The target is a nuclear receptor domain-containing protein from Euteleostomi: EDLDELCPVCGDKVSGYHYGLLTCESCKGFFKRTVQNNKRYTCIENQNCQIDKTQRKRCPYCRFQKCLSVGMKLEVQCQCSSS

The starting binder is an antibody Fv: VH: QVQLQESGPGLVAPSQSLSITCTVSGFSLTSYNVNWVRQPPGKGLEWLGMIFGDGSADYNSALKSRLSISKDNSKSQVFLKMNSLHTDDTARYYCAREEGDALDYWGQGTTVTVSS VL: DIVLTQSPASLSASVGETVTITCRASGNIFNNLAWYQQKQGKSPQLLVYYANKLQDGVPSRFSGSGSGTQYSLKINSLQPDDFGSYYCQHDDGGITFGGGTKLEIK

The site spans helical residues E25, S26, G29, F30, K32, R33, Q36, N37 and R56 to R58, plus loop residues D12, S15, K39 and K53 to Q55. Antibody residues carry H: or L: for the heavy or light chain, each numbered sequentially; target residues have no prefix. All structures and binding outcomes here come from computation, not measurement.

What does H:F52S, in CDR-H2, do to the starting design? It is predicted to impair binding severely. The phenylalanine lies against Q55, K57 and R58, whereas the serine variant cannot be placed reliably. Serine probably offers too little nonpolar surface for these long side chains.

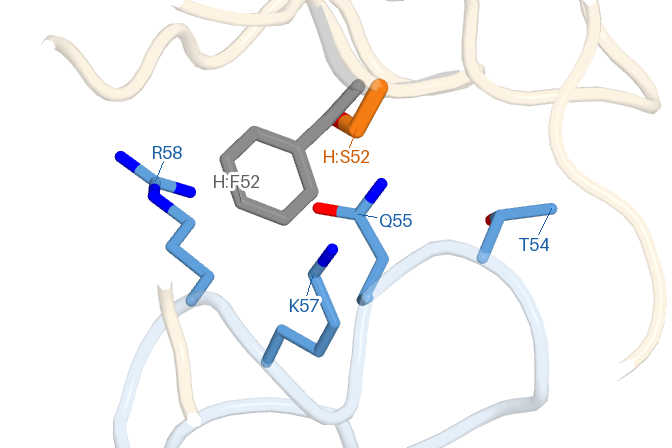
H:F52S laid onto the earlier design's pose near Q55, K57 and R58, with the old side chain gray, the new one orange and target residues blue. Only one of the repeated predictions is pictured each time, with dashes for its possible hydrogen bonds; the discussion ignores those that don't recur across predictions.

How does H:F52V fare? This swap is predicted to impair binding. Valine keeps Q55 and R58 and adds T54, but loses K57, while the R58 salt bridge passes from H:D54 to H:D58. Valine may be too short for the space.

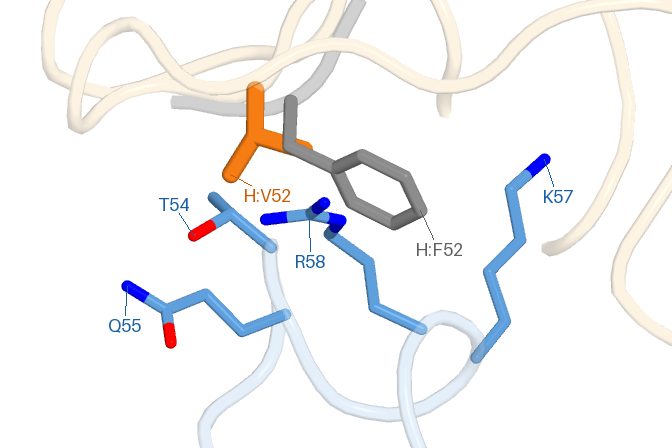
H:F52V with T54, Q55, K57 and R58.

What about H:E98Q with H:E99D, in CDR-H3? Together they are predicted to impair binding greatly. The glutamates form salt bridges with K57 and K53 respectively, though H:E99 also sits near the like-charged D12. The variant has no dependable pose, and lost charge, shorter reach or both could be responsible.

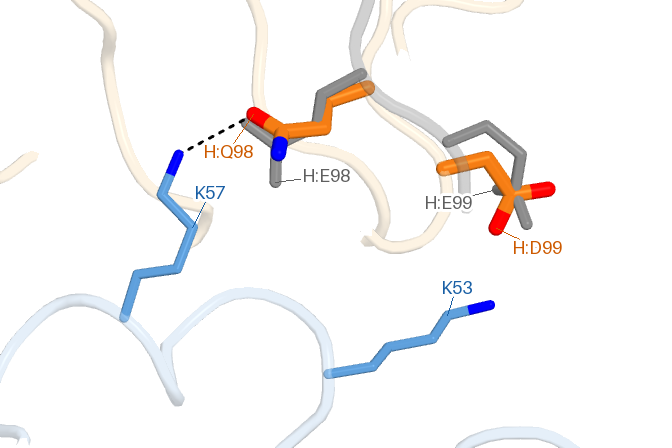
H:E98Q and H:E99D with K53 and K57.

What follows from pairing H:D54G with L:D92A? The pair is predicted to impair binding. H:G54 only grazes T54 and Q55, giving up the R58 salt bridge, and L:A92, in CDR-L3, loses the bridges to R33 and K39. Removing either acid could be costly on so basic a surface.

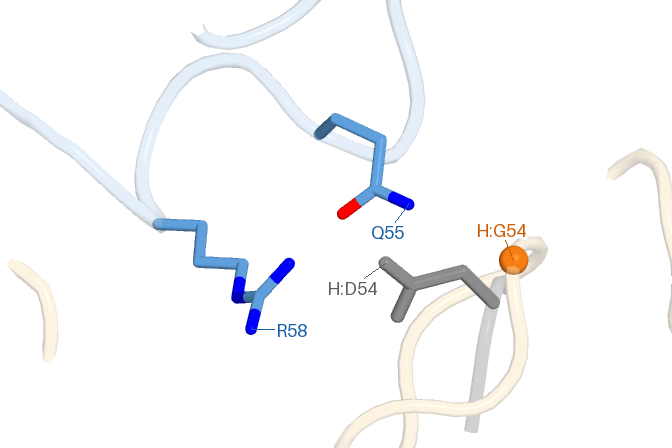
H:D54G with Q55 and R58.

And H:D54W alone? It is predicted to impair binding sharply. An aspartate that touches Q55 and pairs with R58 becomes a bulky, uncharged ring, and no trustworthy pose emerges. Size and charge may both matter.

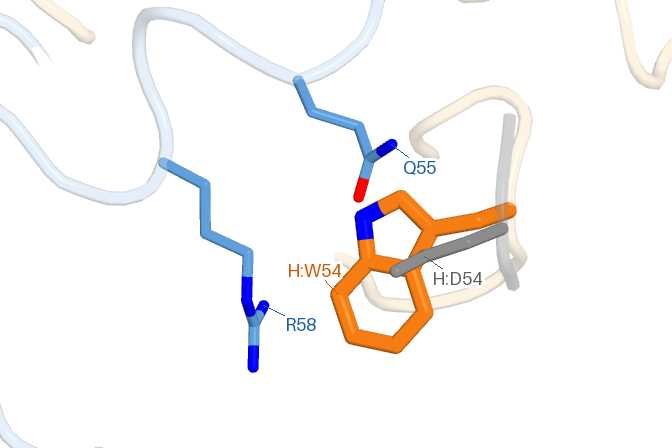
H:D54W with Q55 and R58.

What does the next round, H:E98G, bring? The swap is predicted to impair binding heavily, leaving the pose uncertain. Glycine cannot form the salt bridge with K57, which suggests that this charge pair is an anchor, although added loop flexibility could contribute.

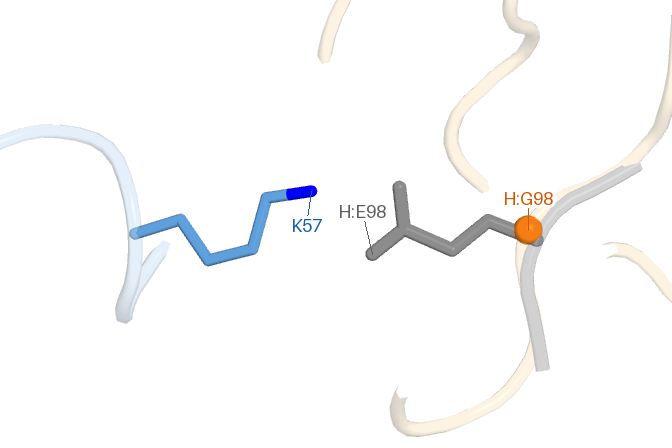
H:E98G laid onto the earlier design's pose beside K57.

What happens with H:D58N and L:N32S? The combination is predicted to improve binding, and it becomes the running best. H:58 goes from no lasting contact to brushing K57, while L:32, in CDR-L1, still only skims R33. H:G53 and H:D54 gain hydrogen bonds to Q55, though H:D54 loses its R58 bridge. A better-seated CDR-H2 may explain the gain, but neither swap can be credited alone.

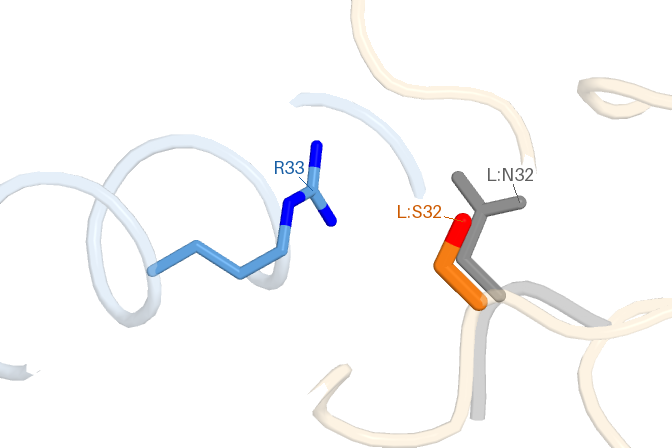
L:N32S with R33.

How does the running best take H:Y32D, in CDR-H1, with H:F52S? These swaps are predicted to impair binding severely. The tyrosine has only glancing contact with K53 and T54, the phenylalanine meets Q55, K57 and R58, and the variant cannot be docked convincingly. H:F52S was damaging alone, so the aspartate's effect is unknown.

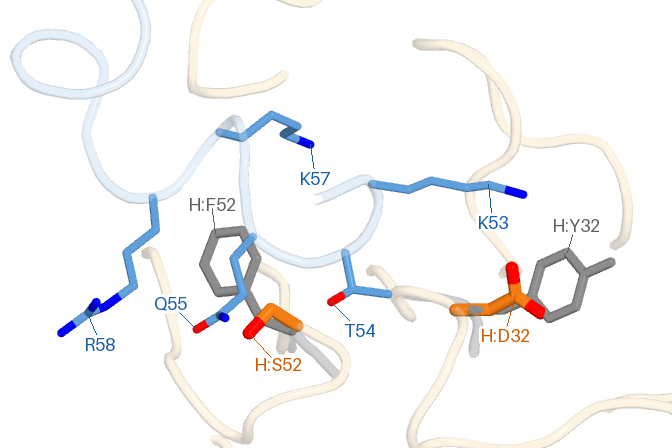
H:Y32D and H:F52S with K53, T54, Q55, K57 and R58.

What about H:F52Y with L:G93E? This round is predicted to impair binding. Tyrosine keeps the phenylalanine's partners, and L:93 moves from grazing K57 to resting on P60, forming no salt bridge. The backbone hydrogen bonds from H:G53 and H:D54 to Q55 disappear, a plausible cost.

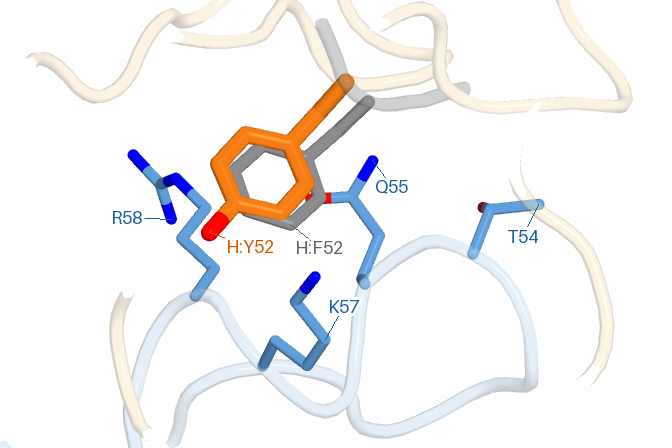
H:F52Y with T54, Q55, K57 and R58.

What is the effect of L:D92N? It is predicted to impair binding greatly. Salt bridges with R33 and K39 give way to a hydrogen bond with R33. H:D54 regains its R58 bridge, but the backbone bonds to Q55 go. Since asparagine is similar in shape, charge seems to matter here.

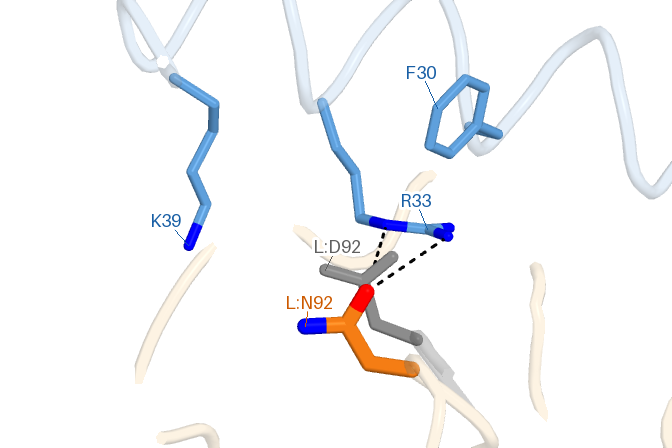
L:D92N with the target's F30, R33 and K39.

What does H:F52Y do by itself? It is predicted to impair binding. The ring still meets Q55, K57 and R58, but H:G53 and H:D54 lose their hydrogen bonds to Q55, even as the H:D54 bridge to R58 returns. The added hydroxyl may nudge the loop out of position.

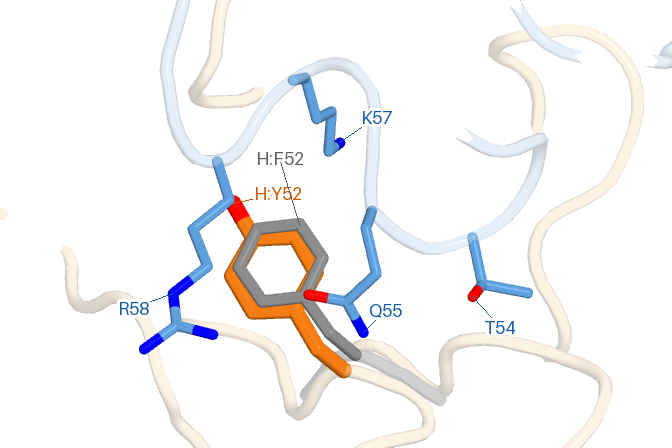
H:F52Y with T54, Q55, K57 and R58.

How about H:G53H? Histidine here is predicted to impair binding drastically. The glycine bonds to Q55 through its backbone, and the variant has no reliable placement. A large side chain may crowd the target or disfavor the turn that glycine allows.

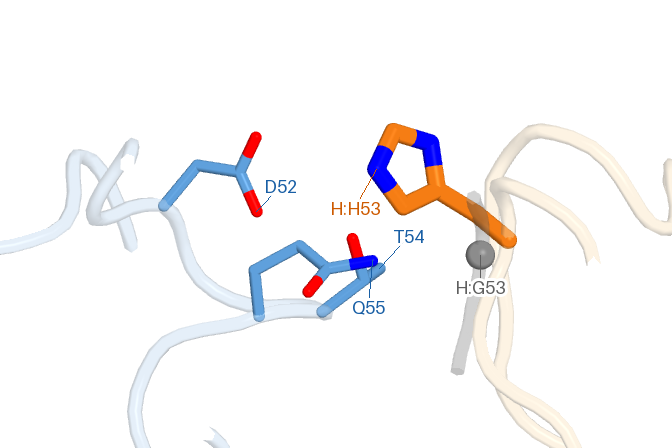
H:G53H with the target's D52, T54 and Q55.

What comes of H:D101H with L:F30H? The two are predicted to impair binding severely, and the pose becomes unclear. H:D101, in CDR-H3, hydrogen-bonds to S26 and pairs with R56, while L:F30 lies across K32, R33 and Q36. Histidine lacks the former's negative charge and is more polar than the latter, so either could be at fault.

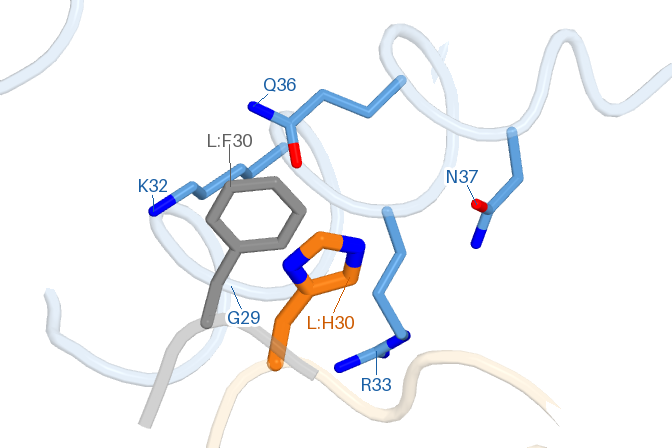
L:F30H with G29, K32, R33, Q36 and N37.

Where does L:S32D lead? It is predicted to impair binding. A faint contact with R33 becomes a salt bridge, so the contacts do not explain the result. Even on a basic target, an extra charge pair need not help.

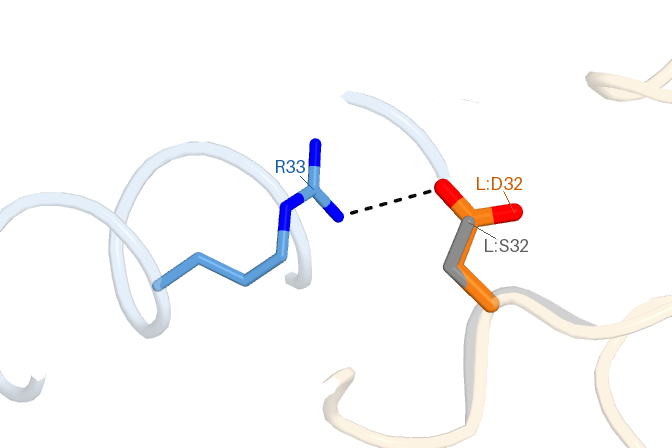
L:S32D with R33.

What do H:D54Y and L:G93L do together? They are predicted to impair binding sharply. Tyrosine lies against Q55 and R58 and hydrogen-bonds to R58, and leucine turns a light touch on K57 into packing against K57 and P60. However, H:53 and H:54 lose their bonds to Q55, and H:S56 lets go of R58. The added bulk may displace CDR-H2.

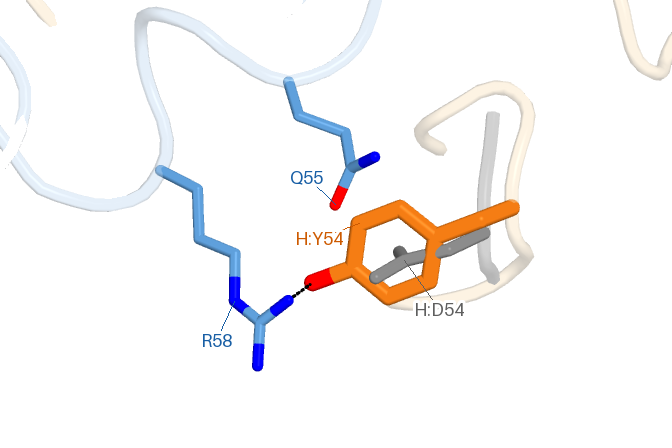
H:D54Y with Q55 and R58.

How does L:D91I, in CDR-L3, compare? It is predicted to impair binding heavily. A salt bridge with K57 becomes a backbone hydrogen bond. The backbone bonds to Q55 and the L:H90 contact with R33 also go, though H:D54 recovers its R58 bridge. K57 appears to favor an acid here as well as at H:98.

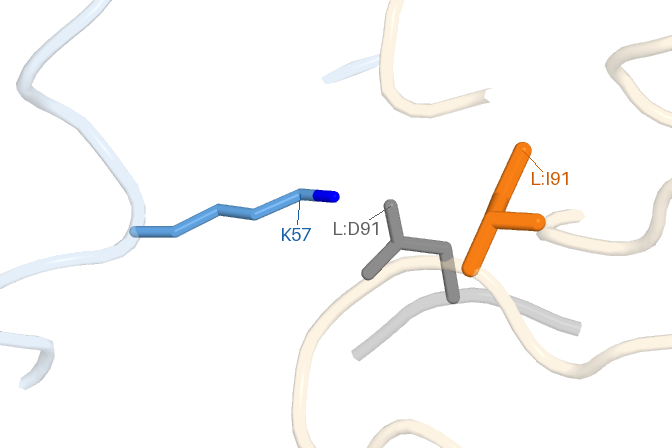
L:D91I with K57.

What about H:F52I? Isoleucine is predicted to improve binding, and this variant becomes the running best, retaining H:D58N and L:N32S. It rests only on Q55, dropping the ring's contacts with K57 and R58. Yet H:G53 gains a backbone-to-backbone hydrogen bond with T54, H:N58 bonds to the K57 backbone, and H:D101 pairs with K57. Isoleucine may fill the space better than valine while letting its neighbors approach more closely than a ring does.

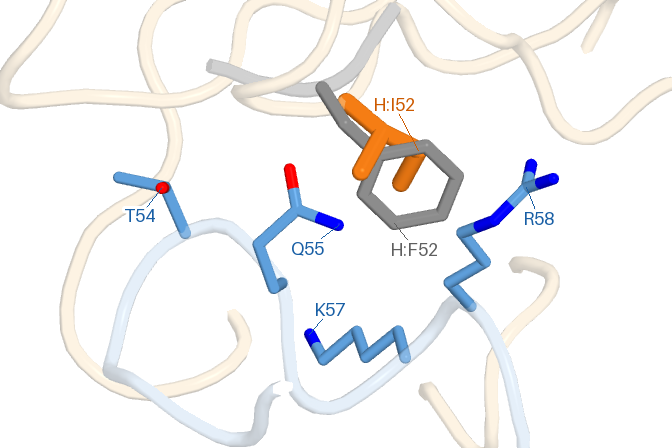
H:F52I with T54, Q55, K57 and R58.

What happens with H:S31T, in CDR-H1, and H:I52F? This combination is predicted to impair binding. H:31 goes from brushing K53 and T54 to brushing only T54. The ring regains K57 and R58, but H:G53 loses its bonds to T54 and Q55, and H:M50 leaves K57. That fits a preference for isoleucine, although the threonine's share is not isolated.

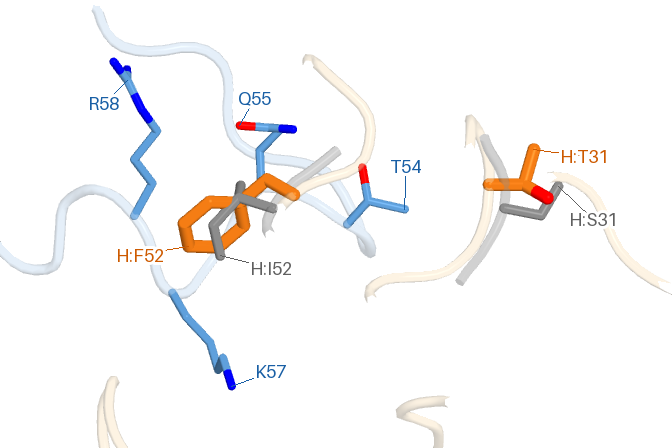
H:S31T and H:I52F with T54, Q55, K57 and R58.

The best design overall carries H:F52I, H:D58N and L:N32S: VH: QVQLQESGPGLVAPSQSLSITCTVSGFSLTSYNVNWVRQPPGKGLEWLGMIIGDGSANYNSALKSRLSISKDNSKSQVFLKMNSLHTDDTARYYCAREEGDALDYWGQGTTVTVSS VL: DIVLTQSPASLSASVGETVTITCRASGNIFNSLAWYQQKQGKSPQLLVYYANKLQDGVPSRFSGSGSGTQYSLKINSLQPDDFGSYYCQHDDGGITFGGGTKLEIK

It is predicted to improve binding greatly over the start, with moderate confidence in the modelled interface.

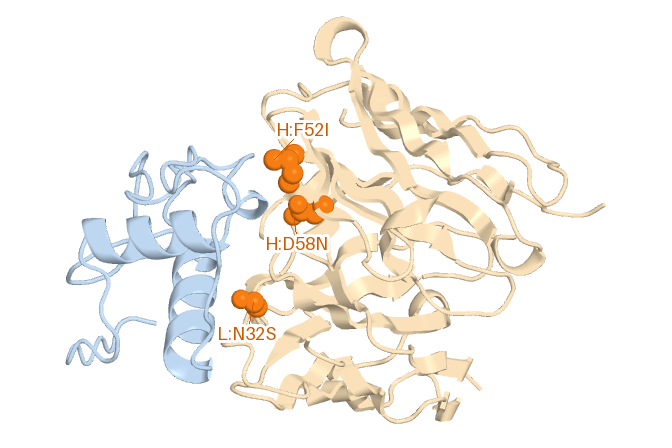
The whole final complex, with the target pale blue, the binder pale orange and side chains that differ from the start as orange spheres.

What does this target want from a binder? The predictions favor well-placed acids: H:E98 and L:D91 for K57, and L:D92 for R33 and K39. In the final model, H:D101 also pairs with R56 and K57, H:E99 with K53, and L:F30 covers K32, R33 and Q36, though none of these three was changed alone.

Along T54 to R58, the predictions favor a close-fitting, hydrogen-bonded CDR-H2, with a medium-sized hydrophobic isoleucine at H:52, glycine at H:53 and aspartate at H:54. Neutral, polar H:N58 and L:S32 are favored as a pair. They argue against neutralizing the anchoring acids, placing serine, valine or tyrosine at H:52, adding bulk at H:53 or H:54, and introducing an acid at L:32.